# A helical minibinder for a CopY family transcriptional regulator

The site on this bacterial CopY family transcriptional regulator posed a problem of mixed chemistry: a binder had to cover a long, mostly helical surface of leucine, methionine and aromatic side chains while accommodating the charged groups scattered among them. All structures and binding outcomes described here were computed, and none came from an experiment.

Target sequence: MTFSLTSTTLSSMKTDMLGSLEQQVMEVLWQAPKPLKPQEVLSQMKGDYAYTTIMTILKRLSDKKIVSRNMSGKVYLYQPCSCKDKFVNKNLSGIISRLVDSYGSLAIANFVDVIKTNKQDLTLLKEYLKSQK

Starting binder, 80 residues: GIARVEREIARLERELMAQVASLVMLVFAYRLNSSGGDSEEARREHNRFMRRYFRMERRISDTIDRLLARLAELERLRAQ

Predicted complex (target, then binder):
């Protein structure tokens, strides 16, 4: 048995997700063998963007602790952050909360049903729950 | 018709639930296997996890967009 999600609920699930431009910047940084200057990020972007746009995005990602920066000479170099993943906790909790709000206890049952059909996922869930004591 | 669109919405809802479950399990796997710290190995492992996490988030976003389009289509068909 499935419940219908509303348009409002579906749209709200995307609120904390990276936008397409932020995602493109991250793909550039993940593929880079070294930290990059903002101009190097810009040069590898698909599409025509202003330098200030790239700077704004890099600042936003840095504020979210998704990227980090270090001064090298007179410029900052940017790279993916190896920091704690508080943003992952927030985003995932938001997605799960929206589903639970829409489906109630049936969301939990559906989630469990999906996990049970994959032995690796079921084993992993058991290990994770054991580790949380 | 209406019935076909309703079936597609149900299929997409199941896909969305499976994608969210996969995202949760990706996070669990990373947390169980992560040692933490600042070593080069830990940094590479974190980068792999982050890339997979955001790629899955994009898949979820795409599924949501498809659901929104089908809900709008259903509304139009029911208004006829």

The binder met the target with two helices. Each candidate was made from, and compared with, the parent sequence, meaning the best design up to that point. Mutations always refer to the binder.

## The contact faces of the two helices

The mutation p.Phe28Leu replaced a helix 1 ring that lay against target Leu125 and Tyr128. It was predicted to be tolerated, without displacing the parent sequence. Leucine retained only Tyr128, suggesting that the ring's extra reach contributed little.

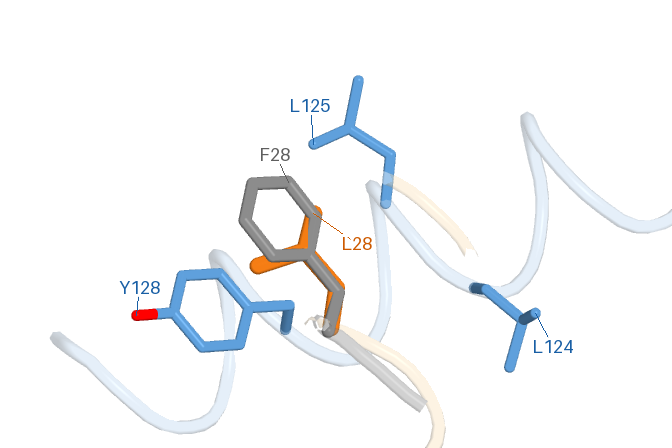
Binder p.Phe28Leu, with the old side chain in gray, the new one in orange, and target Leu124, Leu125 and Tyr128 in blue. In every panel, a dashed line is a polar contact in that particular model; the text goes by what most predictions agree on, which may be fewer bonds.

In p.Glu13Lys/p.Val24Ala/p.Glu57Asp, both helices changed. Binder Glu13 had hydrogen-bonded to target Tyr103 and the Leu5 backbone, Val24 had touched target Leu92, Ile96 and Phe111, and Glu57 had met target Met17 while bonding to Asn91 and the Leu18 backbone. The candidate ranked worse. Lysine bonded to the target's Phe3 backbone instead, alanine lost Ile96, and aspartate lost Leu18. Disrupted hydrogen bonding may have contributed, but no mutation could be singled out.

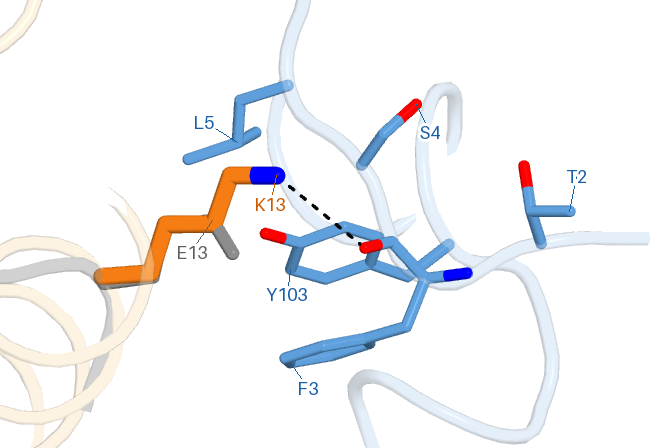
Binder p.Glu13Lys beside target Phe3, Leu5 and Tyr103.

With p.Met17Phe, a ring replaced a flexible helix 1 side chain lying among target Leu99, Ala107 and Asn110. Predicted affinity increased, and this became the parent sequence. Phenylalanine kept those neighbors and added target Tyr103 and Phe111, probably filling a partly aromatic pocket more completely.

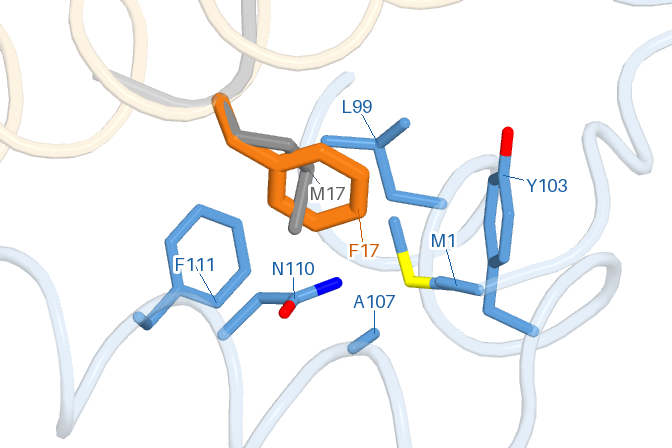
Binder p.Met17Phe among target Leu99, Tyr103, Ala107, Asn110 and Phe111.

The pair p.Met25Ala/p.Phe28Leu altered a helix 1 methionine touching target Ile115, Asp121, Leu124 and Leu125, along with the ring beside Leu125 and Tyr128. The calculation disfavored it. Alanine reached only Asp121, whereas leucine preserved the ring's partners. Since p.Phe28Leu alone had been tolerated earlier, the lost methionine packing was the likelier cause.

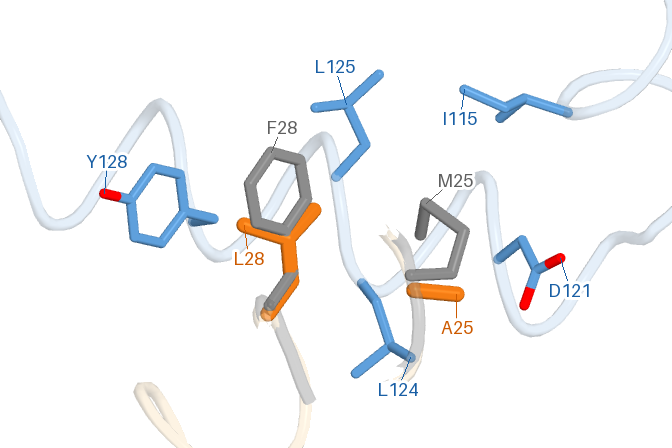
Binder p.Met25Ala/p.Phe28Leu with target Ile115, Asp121, Leu124, Leu125 and Tyr128.

On helix 2, p.Glu57Leu/p.Ser61Ala replaced the glutamate bonded to target Leu18 and Asn91 and a serine that only grazed target Lys14 and Met17. This candidate ranked better and was carried forward. Leucine rested against Met17 and Asn91, alanine met Lys14, and binder Tyr53 gained a hydrogen bond to target Asn91. Higher helix propensity or a lower cost of shedding water could explain the gain, though neither mutation was tested alone.

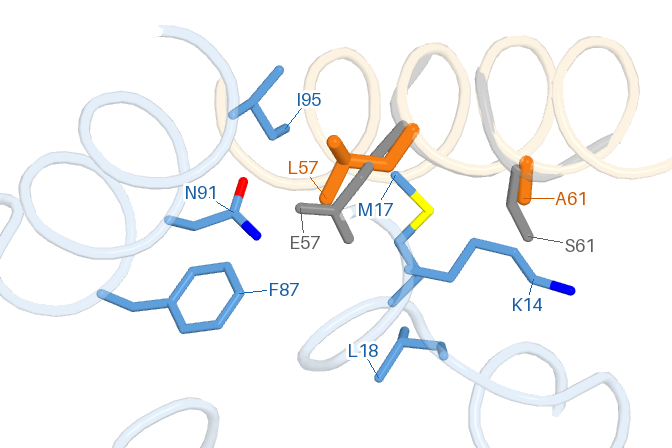
Binder p.Glu57Leu/p.Ser61Ala near target Lys14, Met17, Leu18 and Asn91.

Next, p.Leu23Tyr/p.Val24Leu/p.Ala61Glu enlarged the helix 1 residues at 23 and 24, both touching target Leu92, and the alanine beside target Lys14. Predicted affinity decreased sharply. Tyrosine and leucine still touched Leu92, and glutamate reached target Lys14 and Met17, so the contacts did not explain the drop. Crowding or partial burial of a charge was possible.

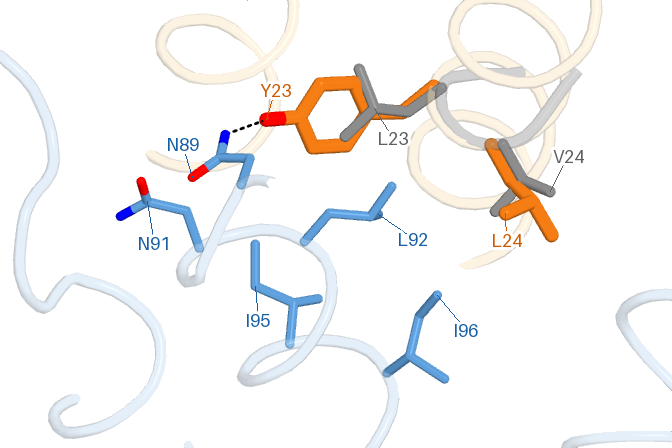
Binder p.Leu23Tyr/p.Val24Leu around target Leu92, Ile95 and Ile96.

The candidate p.Met25Asn/p.Asn47Phe/p.Arg51Gln changed the methionine spanning target Ile115, Asp121, Leu124 and Leu125, a helix 2 asparagine against target Trp30 and Pro80, and an arginine salt-bridged to target Glu27. It ranked far worse. Binder Asn25 kept only Asp121, Phe47 lay against target Glu27, Trp30 and Gln31, and Gln51 could not form the salt bridge. Losses of nonpolar packing and charge pairing plausibly added up, in unknown proportions.

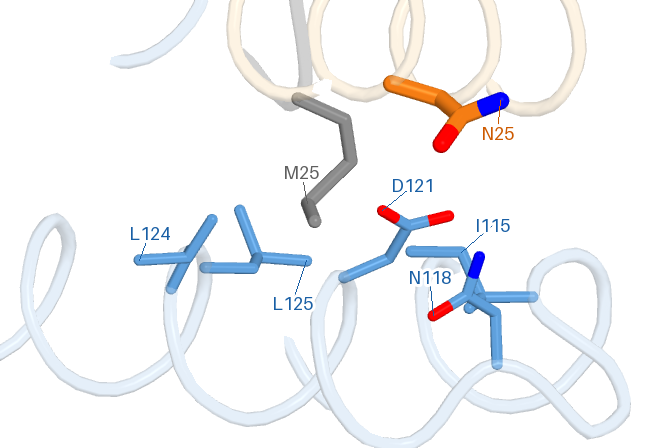
Binder p.Met25Asn facing target Ile115, Asp121, Leu124 and Leu125.

The single mutation p.Phe49Met exchanged a helix 2 ring that leaned on target Val88. The ranking was essentially unchanged, and the parent sequence stayed. Methionine found no lasting partner, which suggested that this contact was dispensable.

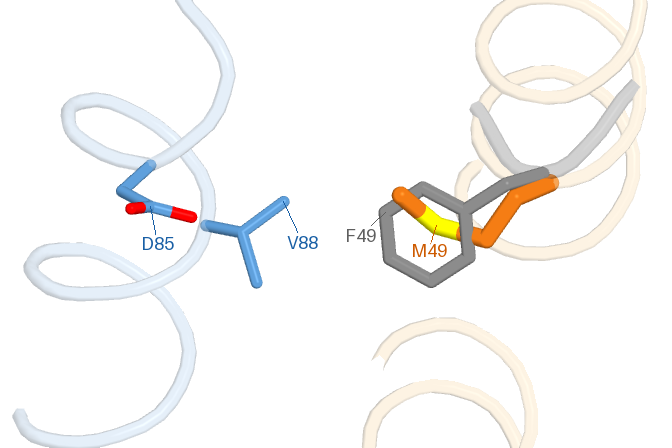
Binder p.Phe49Met near target Asp85 and Val88.

## The nonpolar stripe of helix 1 and the charged margins

Hydroxyl groups entered with p.Phe17Tyr/p.Met25Ser, at the ring enclosed by target Leu99, Tyr103, Ala107 and Phe111 and at the methionine reaching target Ile115, Leu124 and Leu125. By the model, this candidate was less likely to bind. Tyrosine lost target Met1 and Ala107, while serine traded the methionine's packing for a hydrogen bond to target Asp121. That fitted the earlier results with short residues at position 25, although tyrosine may have shared the blame.

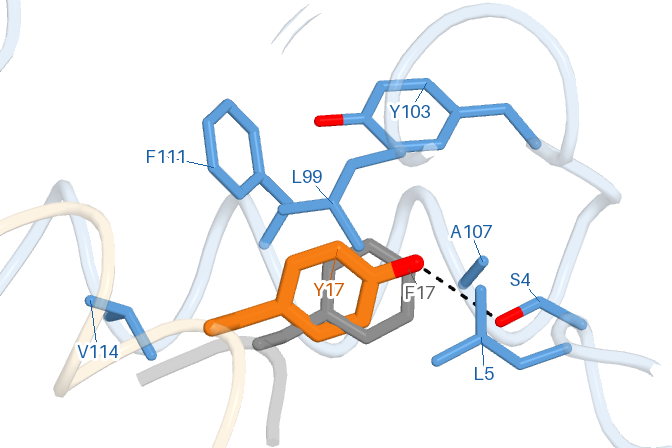
Binder p.Phe17Tyr among target Leu99, Tyr103, Ala107 and Phe111.

The mutation p.Val20Ser put a polar group where valine had touched target Ile95, Leu99 and Phe111. Predicted affinity held about level, and valine was retained. Serine kept only Phe111, but binder Val24 picked up target Ile96, perhaps compensating.

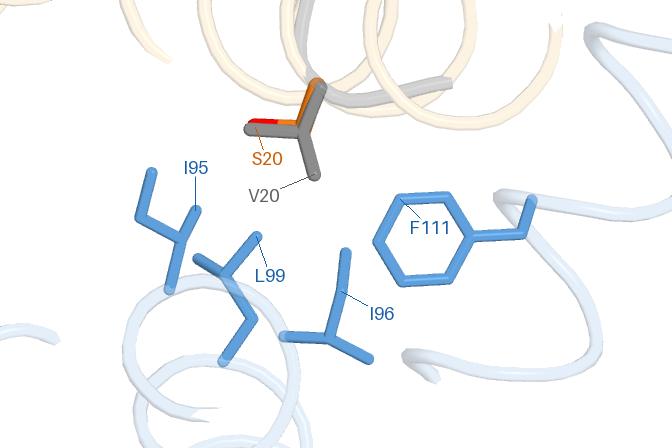
Binder p.Val20Ser with target Ile95, Ile96, Leu99 and Phe111.

Farther along helix 1, p.Leu32Val shortened a side chain resting on target Glu127 and Tyr128. The candidate ranked alongside the parent sequence and was not adopted. Valine merely brushed target Leu124, so packing at this margin appeared to matter little.

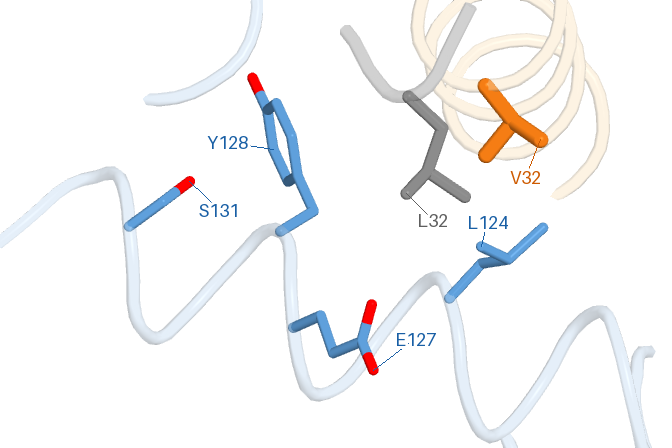
Binder p.Leu32Val beside target Leu124, Glu127 and Tyr128.

In p.Arg55Ala/p.Arg58Phe, helix 2 gave up an arginine paired with target Glu27 and another touching target Gln23. The calculation was indifferent, and both arginines stayed. Neither replacement held a stable contact. The original interactions may have been worth little in water, and binder Arg51 remained available to pair with target Glu27.

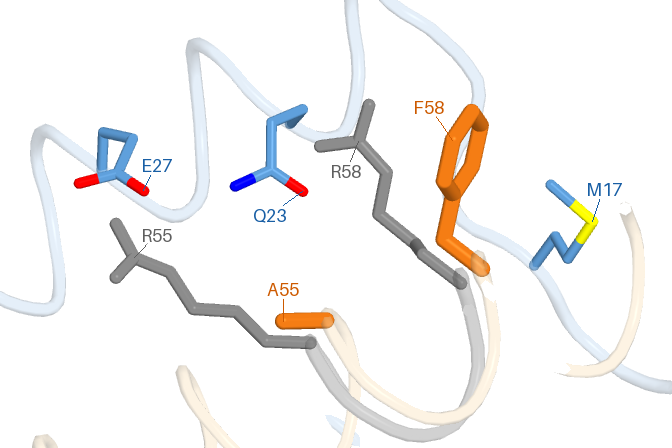
Binder p.Arg55Ala/p.Arg58Phe near target Met17, Gln23 and Glu27.

With p.Ala21Leu, a small helix 1 residue against target Val114 grew larger. This was predicted to be tolerated but was not kept. Leucine additionally reached target Phe111 and Ile115, so there seemed to be room here, yet the extra contact brought no evident benefit.

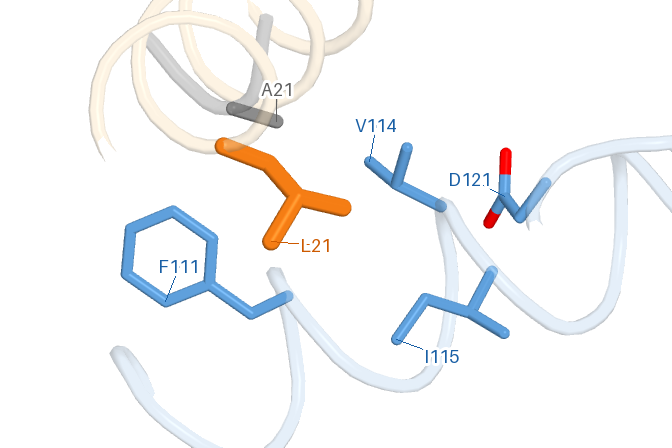
Binder p.Ala21Leu against target Phe111, Val114 and Ile115.

The combination p.Val24Ala/p.Phe28Ile/p.Ala29Arg altered the valine on target Leu92, the ring on target Leu125 and Tyr128, and the alanine on target Leu124. It was predicted to be advantageous and became the parent sequence. Alanine scarcely reached Leu92 and isoleucine kept only Tyr128, but arginine retained Leu124 and formed a salt bridge with target Asp121. Binder Arg31 also exchanged its salt bridge with target Asp85 for a hydrogen bond to Tyr128. The new charge pair offered a plausible explanation, although no candidate isolated it.

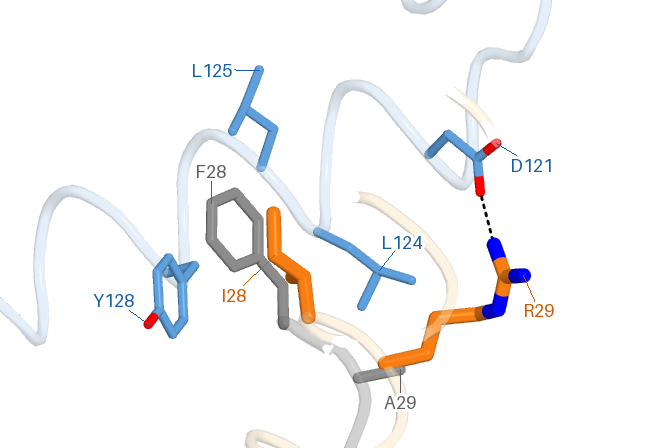
Binder p.Phe28Ile/p.Ala29Arg with target Asp121, Leu124, Leu125 and Tyr128.

## The target's N-terminal helix

The mutation p.Leu16Gly removed a helix 1 side chain that touched target Met13. Predicted affinity decreased. Glycine made no persistent contact, and binder Ile9 and Leu71 both lost target Phe3. Lost packing and glycine's tendency to loosen helices could each have contributed.

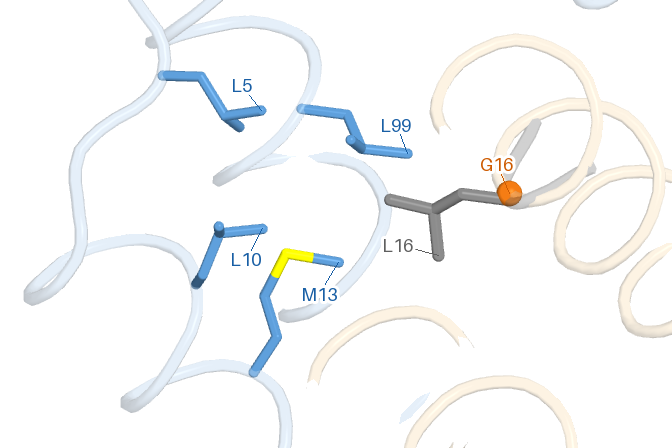
Binder p.Leu16Gly near target Leu5, Leu10, Met13 and Leu99.

On helix 2, p.Ile64Val trimmed a residue seated among target Leu10, Met13 and Lys14. The candidate ranked about the same, leaving the parent sequence in place. Valine lost Met13 but held Leu10 and Lys14, which apparently sufficed.

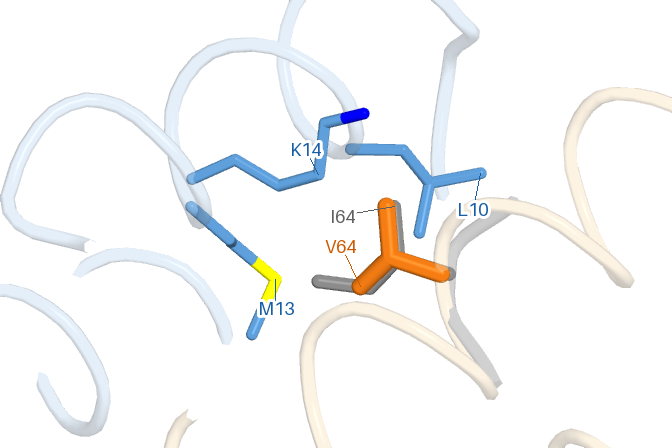
Binder p.Ile64Val among target Leu10, Met13 and Lys14.

At the same position, p.Ile64Trp put an indole ring in place of the isoleucine against target Leu10, Met13 and Lys14. The change was predicted to be damaging. Tryptophan lost Lys14, reached target Arg98 and Leu99, and bonded to the target's Ser11 backbone. Meanwhile binder Leu16 lost target Met13, and binder Ile9 lost target Phe3. The bulky ring probably disturbed neighboring packing more than its own contacts repaid.

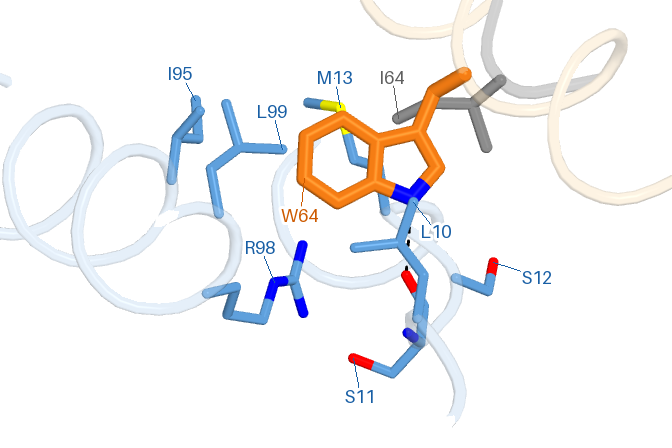
Binder p.Ile64Trp with target Leu10, Ser11, Met13, Arg98 and Leu99.

## The whole interface

The best design carried p.Met17Phe/p.Val24Ala/p.Phe28Ile/p.Ala29Arg/p.Glu57Leu/p.Ser61Ala. It ranked far better than the starting binder, and its interface was predicted with confidence.

Final binder: GIARVEREIARLERELFAQVASLAMLVIRYRLNSSGGDSEEARREHNRFMRRYFRMLRRIADTIDRLLARLAELERLRAQ

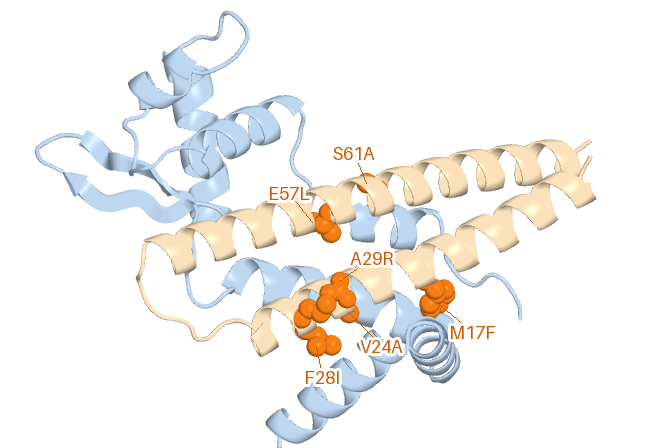
The final complex, with the target in pale blue, the binder in pale orange, and side chains differing from the start as orange spheres.

On binder helix 1, the predictions favored phenylalanine at 17, against target Tyr103 and Phe111, the only gain traced to a single mutation. They also favored leucine over glycine at 16 and a long nonpolar side chain at 25 reaching target Ile115, although that methionine was only ever replaced alongside other mutations. Arginine at 29, paired with target Asp121, was favored together with smaller residues at 24 and 28.

On binder helix 2, the calculation preferred leucine at 57 with alanine at 61, and a moderately sized, branched side chain at 64. Binder Tyr53 and Phe54 sat against target Phe87 and its neighbors, but their importance went untested. Binder positions 20, 21, 28, 32, 49, 55 and 58 tolerated the substitutions tried.

The predictions argued against glycine at 16, short residues at 25 and tryptophan at 64. They argued strongly against enlarging 23 and 24 while placing glutamate at 61, and against the combination that replaced binder Met25, Asn47 and Arg51. Side chains suited to the local space and chemistry appeared to matter more than simply adding contacts.